Client: The target is a NIPSNAP family protein from Microbacterium: MITIHLRYRIDVAAIDSFVEYAERWMKIIPRFGGTHHGYFLPAEGDSDEAFALFSFPSLAEYERYREASLVDPDSVEAYELAQRTRCIVRYERRIQRPLLPRP

The starting nanobody is: QVQLVESGGGLVQSGDSLRLSCTASGRTFGIIKVGWYRQAPGKRRELVADILHGTRITYADSVKGRFTISRDNTKDTVYLQMNSLKPEDTAVYYCNAFRDDDWMFYWGKGTQVTVSS

Computed backbone of the complex, before any changes:
């Protein structure tokens, strides 16, 4: 199990577009076998900082998702939305192993 | 920036062949995926064929055995050979590229292909 951590710097003037982008990815990721843990929008602190977290069973499955998303119609539309609106100024991506509380 | 220019579309009869070309210009280093999409009126844009990492080719099921994608390694040009054309192939055909280093998709303006029965 791996978790992908995304830290976004967003264009605050285009936050509605970023929310649309986020809603699309929260629906898309599960179709590829991932688990989306949600987006975390600015509340206090930097007004232009957001986070997202999602997990895949392995690096191999994550890489298969990455390649498949390049031809998936919903994924391509989501990538294009971000390009067209420039709602994402930059992002950082990290991959870590989750250590979660036991049930 | 990447500019993509398509050519080779037109009006043909059912059973005919066409060859589309797409030439990339600008900063083409880092392009890892090139291919063709099409969109018919009232329908979503769909993948026709692509080449990923220069070697992995994918075709839509509806065109397998009839269409062939190829690339000129020296000219930043990708081709779509369309054989045994059917009226269902009528669409605007778009060249598409994906550049890895900026994670961006680039599209041509499209070329119309019309296949009459």
């Amino acid at each position: 199990m791996i978790t992908i951590h995304l830290r976004y710097r967003i264009d605050v003037a285009a936050i509605d577009s970023f929310v649309e982008y986020a809603e699309r990815w929260m629906k898309i990721i599960p179709r590829f076998g991932g688990t989306h843990h949600g987006y975390f929008l600015p509340a206090e602190g930097d007004s232009d900082e957001a986070f997202a977290l999602f997990s895949f069973p392995s690096l191999a499955e994550y890489e298969r998702y990455r390649e498949a998303s390049l031809v998936d119609p919903d994924s391509v539309e989501a990538y294009e939305l971000a390009q067209r609106t420039r709602c994402i100024v930059r992002y950082e991506r990290r991959i870590q192993r989750p250590l979660l509380p036991r049930p | 920036q990447v500019q993509l220019v398509e050519s080779g579309g037109g009006l043909v009869q059912s059973g005919d062949s066409l060859r589309l070309s797409c030439t990339a210009s600008g900063r083409t280093f880092g392009i890892i995926k090139v291919g063709w999409y099409r969109q018919a009126p009232g329908k979503r844009r769909e993948l026709v064929a692509d080449i990923l990492h220069g070697t992995r080719i994918t075709y839509a099921d509806s065109v397998k055995g009839r269409f062939t994608i190829s690339r000129d390694n020296t000219k930043d040009t990708v081709y779509l050979q369309m054989n045994s054309l059917k009226p269902e192939d009528t669409a605007v055909y778009y060249c598409n590229a994906f550049r890895d280093d900026d994670w961006m998709f680039y599209w041509g303006k499209g070329t119309q292909v019309t296949v009459s029965s």

Consultant: All structures and outcomes here are computed predictions, untested by experiment.

Client: Assuming a nanobody variant with K to Q at position 33 were built, would it bind better than the starting design?

Consultant: Probably not; it is predicted to fall far short. The binder's K33, in CDR1, rests against the target's L70 and V71. Lysine's long hydrocarbon stem may suit that nonpolar pair, but the variant cannot be placed reliably, so this is tentative. The starting design remains the incumbent, the best so far.

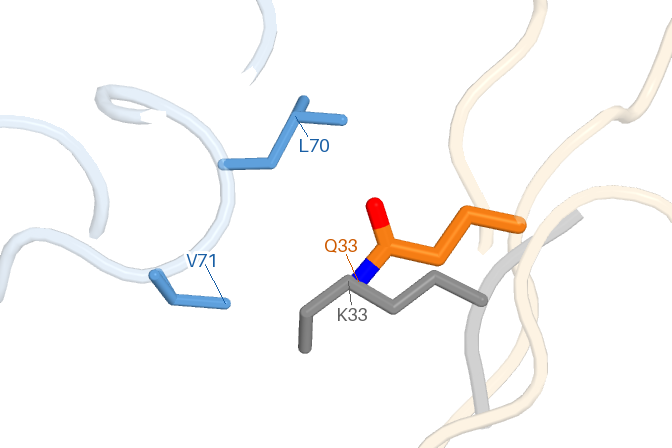
K to Q at position 33 beside target L70 and V71, with the old side chain gray, the new one orange and target residues blue. These views use one predicted model apiece and draw its polar contacts as dashes; some don't hold up in repeat predictions, and the text doesn't count them.

Client: Might D to N at position 50, with L to W at position 52, bind more poorly?

Consultant: Yes, poorer binding is expected. In the incumbent's CDR2, D50 grazes target V71 and L52 lies against target E67. The variant has no dependable pose, and either the lost charge or the added bulk could be responsible.

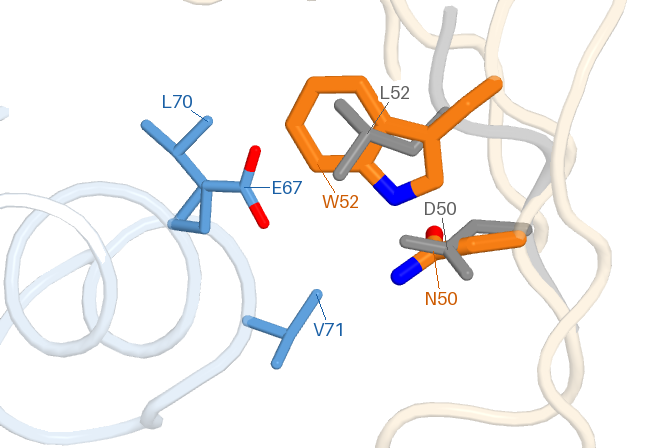
D to N at position 50 and L to W at position 52, overlaid on the earlier pose beside target E67, L70 and V71.

Client: Is F to L at position 105 favourable or unfavourable for binding?

Consultant: Unfavourable, by prediction. The binder's F105, in CDR3, nestles among target L70, V76 and Y79, while its backbone hydrogen-bonds to target Q83. With leucine, placement becomes uncertain. Hydrophobicity alone seems insufficient; this patch may need the broad face of a ring.

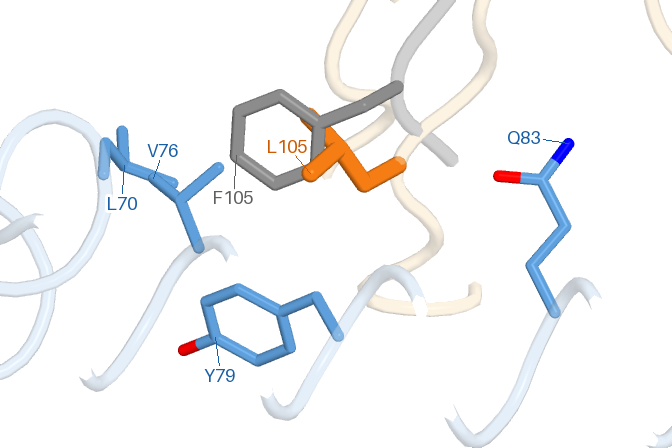
F to L at position 105, with target L70, V76, Y79 and Q83.

Client: Would a variant with F to L at position 98 and M to W at position 104 beat the incumbent?

Consultant: Probably not; it should bind less well. In the incumbent's CDR3, F98 touches target L70 and M104 touches target Q83. One side chain shrinks, the other grows, and no clear binding mode remains, so neither edit can be blamed alone.

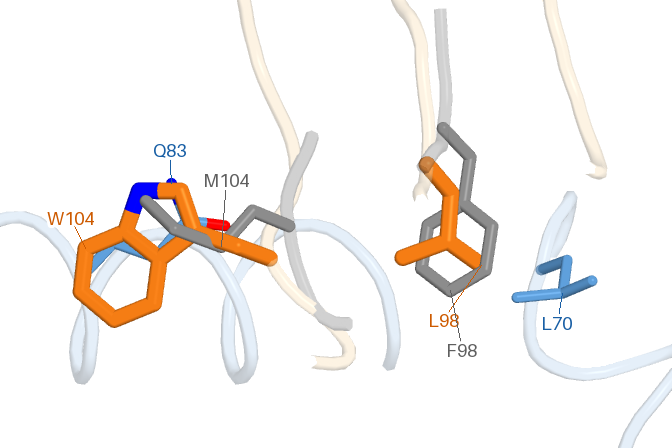
F to L at position 98 and M to W at position 104, with target L70 and Q83.

Client: Should I expect weaker binding from K to Y at position 33 with L to S at position 52?

Consultant: Yes, that is the prediction. The binder's K33 and L52 cover target L70, V71 and E67 between them. Tyrosine is more rigid than lysine, and serine offers little packing surface, but their contacts are too uncertain to identify a cause.

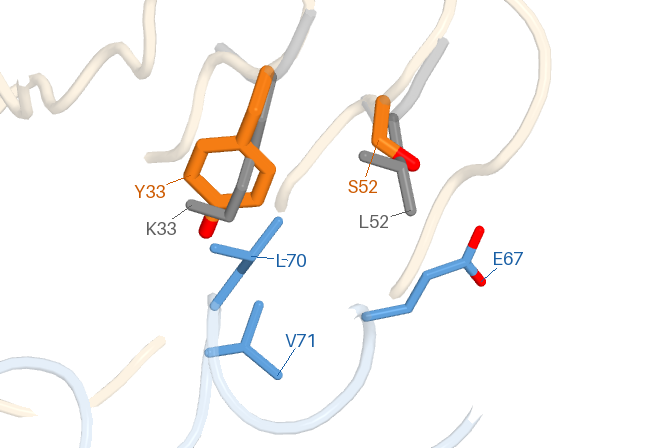
K to Y at position 33 and L to S at position 52, overlaid on the earlier pose beside target E67, L70 and V71.

Client: Does T to N at position 58 help or hurt binding?

Consultant: Neither; it is predicted to be about neutral. Neither polar residue holds a steady target contact from this CDR2 position. Elsewhere, binder H53 gains a hydrogen bond to target E67 and binder L47 leaves target V71, perhaps an even trade. The incumbent stays.

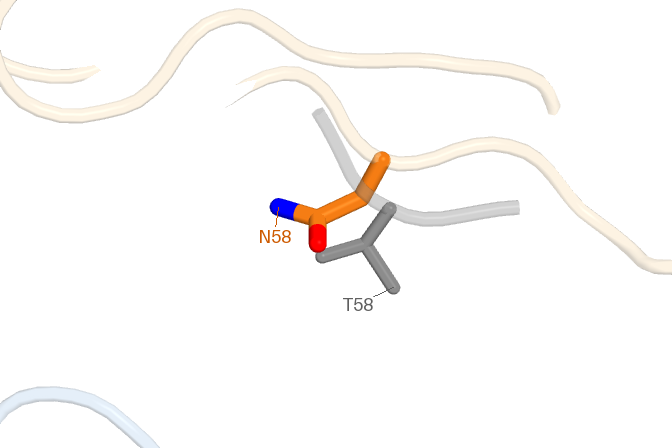
T to N at position 58, with no target residue close enough to draw.

Client: If built, would a variant with L to F at position 52 outdo the incumbent?

Consultant: Probably not; far weaker binding is predicted. The binder's L52 sits against target E67, whereas the variant finds no convincing pose. Since the tryptophan-containing variant also suffers, there may be too little room here for an aromatic ring.

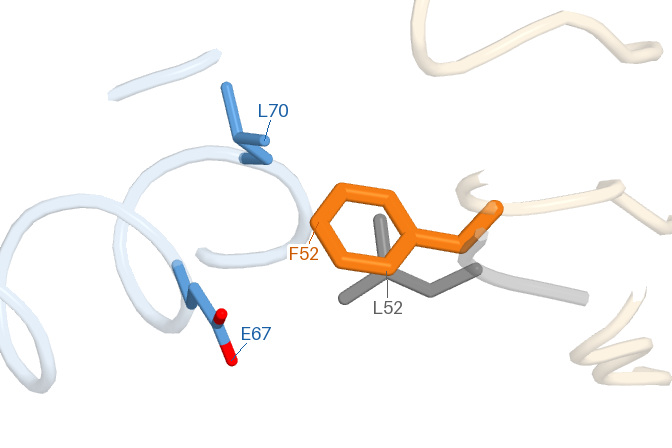
L to F at position 52, with target E67 and L70.

Client: Might F to W at position 98, with F to R at position 105, weaken binding?

Consultant: Yes, much poorer binding is expected. Both binder phenylalanines contact target L70, and F105 also reaches target V76 and Y79. The new contacts are unresolved. Burying arginine's charge in that nonpolar patch is plausibly costly, though the larger tryptophan may contribute.

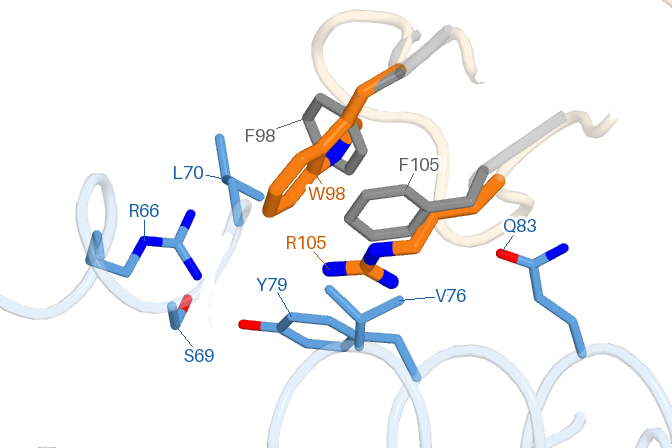
F to W at position 98 and F to R at position 105, overlaid on the earlier pose near target L70, V76 and Y79.

Client: Is D to K at position 100, with M to F at position 104, favourable or unfavourable?

Consultant: Favourable for predicted binding, and both edits enter the incumbent. Binder position 100, in CDR3, reverses charge without a steady target contact either way. F104 meets target Q83 as methionine does, perhaps offering a flatter, firmer surface. Binder H53 now packs against and hydrogen-bonds to target E67, while binder L52 and L47 lose target E67 and V71, respectively. This pair alone cannot show which edit matters.

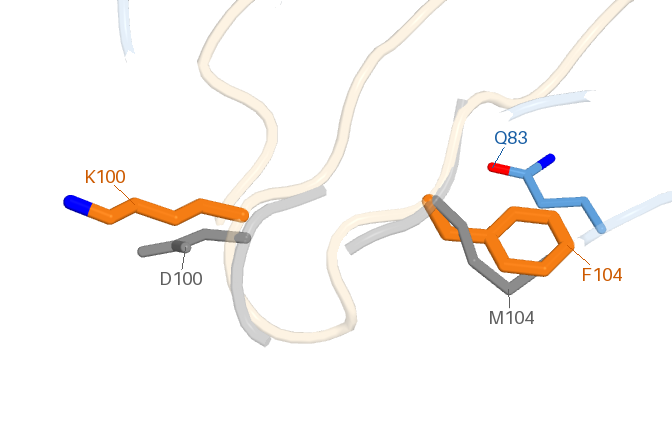
D to K at position 100 and M to F at position 104, with target Q83.

Client: Would K to R at position 33, H to G at position 53 and F to L at position 104 together beat this incumbent?

Consultant: Probably not; predicted binding falls far short. The edits alter the binder's contacts with target L70, V71, E67 and Q83 at once, and no trustworthy pose emerges. Glycine has no side chain to replace the hold that H53, in CDR2, has on target E67.

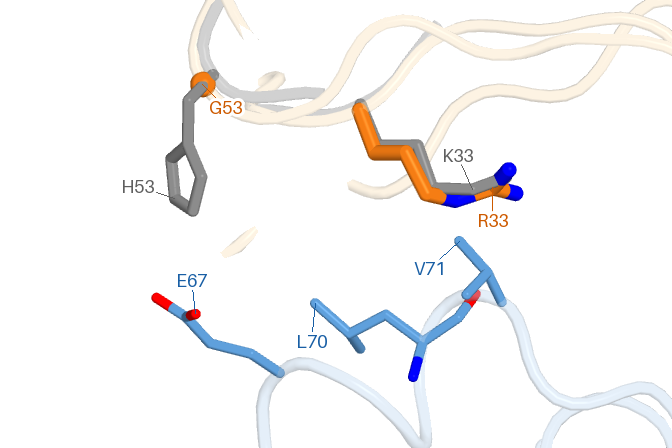
K to R at position 33 and H to G at position 53, with target E67, L70 and V71.

Client: Might K to R at position 33 and H to G at position 53, now with F to M at position 104, bind more poorly than the incumbent?

Consultant: Yes, poorer binding is expected. Binder R33 still covers target L70 and V71, and binder M104 still meets target Q83, but G53 gives up target E67, a plausible cost. The drop is smaller than with the previous variant, which differs only at 104, so methionine appears better tolerated there than branched leucine.

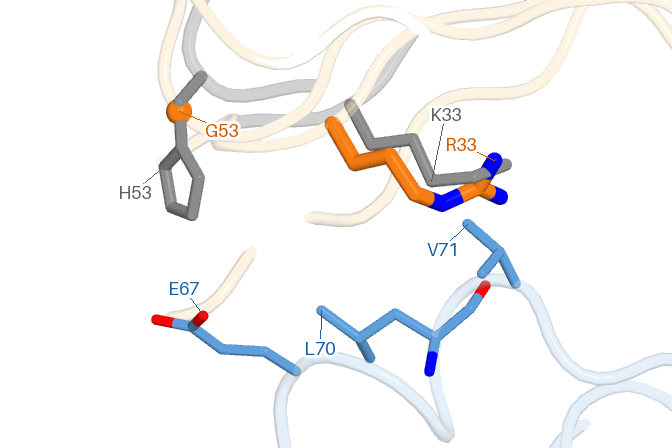
K to R at position 33 and H to G at position 53, beside target E67, L70 and V71.

Client: Are K to Q at position 33, T to N at position 58 and D to E at position 101 jointly favourable or unfavourable?

Consultant: Favourable; binding should improve, and all three are carried forward. Binder Q33 only brushes target L70 and V71, where lysine packs, and positions 58 and 101 have no steady contact before or after. Binder I32, Y37 and L47 gain contacts with target L70, V76 and P73, respectively. Salt bridges from binder R45 to target E80 and binder R56 to target E67 disappear, as does binder W103's contact with target Y79. The new packing may outweigh those losses. Glutamine at 33 fares very badly alone in the starting design, so its effect seems to depend on the surrounding sequence.

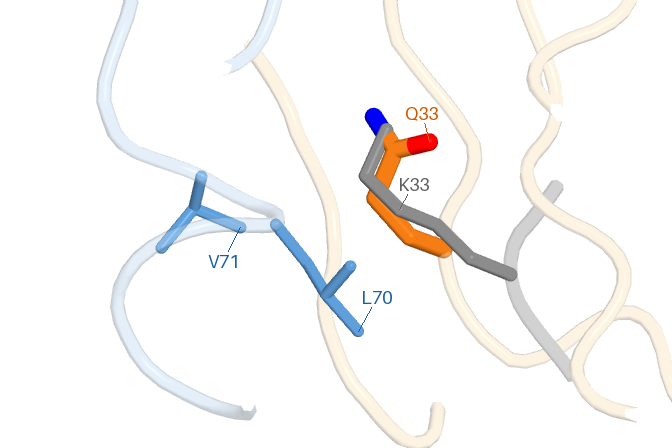
K to Q at position 33, with target L70 and V71.

Client: Assuming a variant with F to Y at position 105 were built, would it surpass the incumbent?

Consultant: Probably not; it should bind far worse. Binder Y105 keeps phenylalanine's contacts and adds a hydrogen bond to the backbone of target L70. Binder R45 and W103 also regain partners, but binder Y37, L47 and D50 lose their packing against target V76, P73 and V71. Accommodating the hydroxyl may shift the binder, and stripping water from it may cost more than its bond repays.

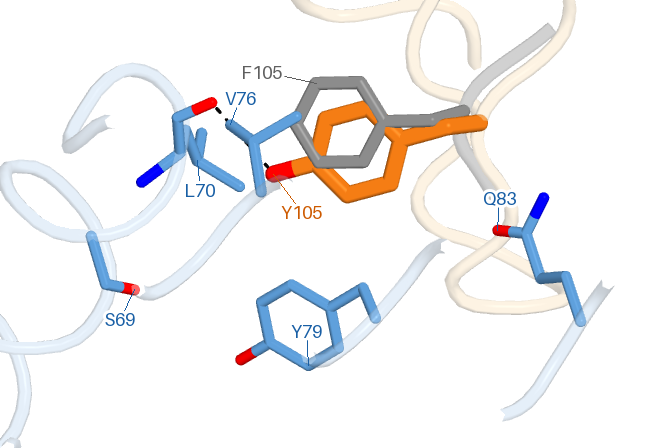
F to Y at position 105, with target S69, L70, V76, Y79 and Q83.

Client: Might D to S at position 50 be expected to reduce binding?

Consultant: No; predicted binding is similar, and the incumbent stays. Binder D50 packs against target V71, which the shorter serine only skims. The recently gained contacts of binder I32, Y37 and L47 go, but L47 finds target V71, Q33 bonds to target L70's backbone, and R45 pairs with target E80. These shifts may roughly cancel.

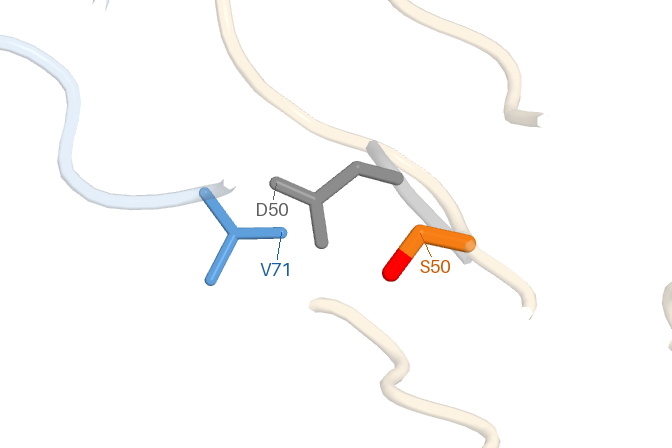
D to S at position 50, with target V71.

Client: Is F to S at position 29 favourable or unfavourable?

Consultant: Favourable in the predictions, so it joins the incumbent. Neither residue makes a lasting target contact from this CDR1 position. Elsewhere, binder R45 gains a salt bridge to target E77, and binder W103 returns to target Y79. A small polar residue might let the loop settle differently, but the contacts do not reveal how.

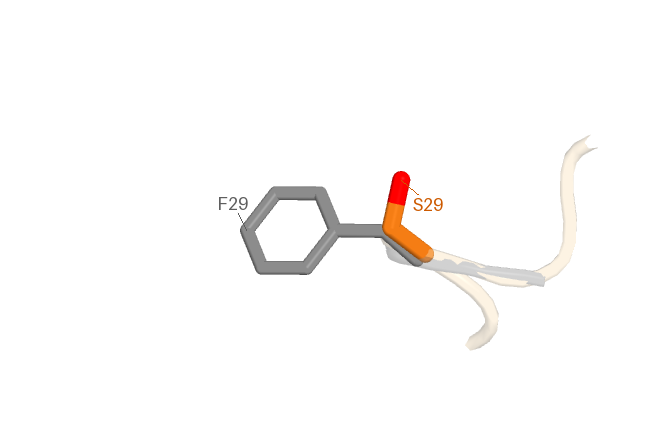
F to S at position 29, with no target residue near enough to show.

Client: Would H to R at position 53, N to T at position 58 and F to M at position 104 together beat the incumbent?

Consultant: Probably not; much weaker binding is expected. Binder R53 stays against target E67, trading histidine's hydrogen bond for a salt bridge. Position 58 loses a faint touch on target V71, and M104 retains target Q83. Meanwhile, binder Y37, R45 and L47 lose target V76, E77 and P73. The new charge pair apparently cannot compensate, though no single edit is isolated.

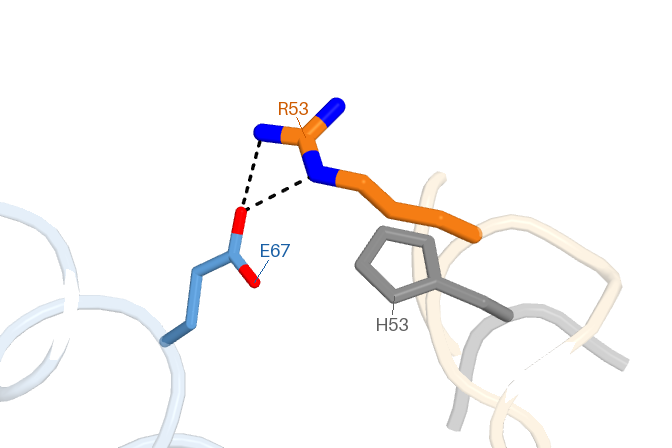
H to R at position 53, with target E67.

Client: Might F to Y at position 104 bind more poorly?

Consultant: Yes, poorer binding is predicted. Both rings lie against target Q83, and the salt bridge to target E77 passes from binder R45 to R44. Those contacts do not clearly explain the loss.

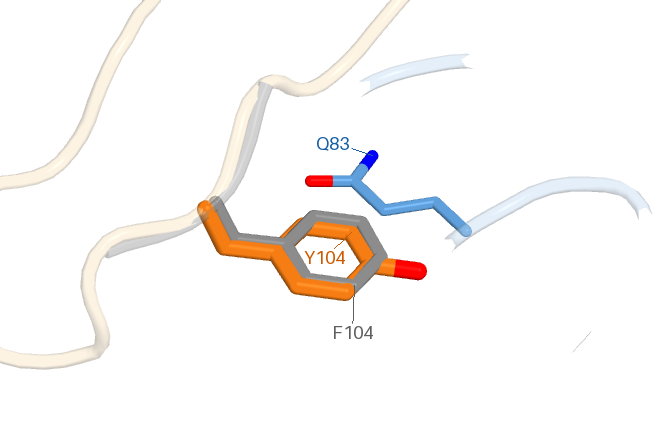
F to Y at position 104, with target Q83.

Client: Which design is best overall?

Consultant: The incumbent, predicted to bind far better than the start, with a confidently modelled interface. It carries F to S at position 29, K to Q at position 33, T to N at position 58, D to K at position 100, D to E at position 101 and M to F at position 104.

Its sequence is: QVQLVESGGGLVQSGDSLRLSCTASGRTSGIIQVGWYRQAPGKRRELVADILHGTRINYADSVKGRFTISRDNTKDTVYLQMNSLKPEDTAVYYCNAFRKEDWFFYWGKGTQVTVSS

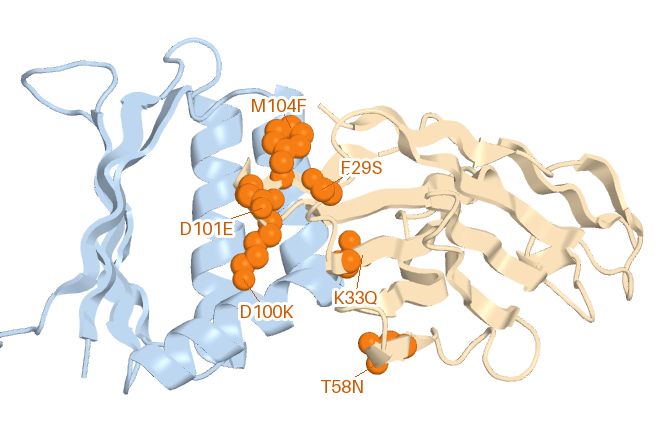
The whole final complex, with the target pale blue, the binder pale orange and side chains that differ from the start as orange spheres.

Client: What does this target want from a binder?

Consultant: The predictions favour nonpolar cover for the target's helical patch around L70, V71, V76 and Y79. Binder I32, L52, F98, W103 and F105 converge on target L70, while framework Y37, L47 and W107 extend the packing to target P73 and V76. Single edits give the clearest preferences: phenylalanine over leucine or tyrosine at 105, leucine over phenylalanine at 52, and phenylalanine over tyrosine at 104, against target Q83.

Around that patch, the favoured design meets acidic residues with polar partners: binder H53 for target E67, and binder R45 for target E77 and E80. Serine is preferred to phenylalanine at 29 despite having no steady contact, while glutamine at 33 is supported only alongside other edits.

The predictions argue against aromatic bulk at 52, hydroxyls on the rings at 104 and 105, and, less certainly, charge at 105 or replacing H53. They favour preserving the broad packing over gaining one more hydrogen bond or salt bridge.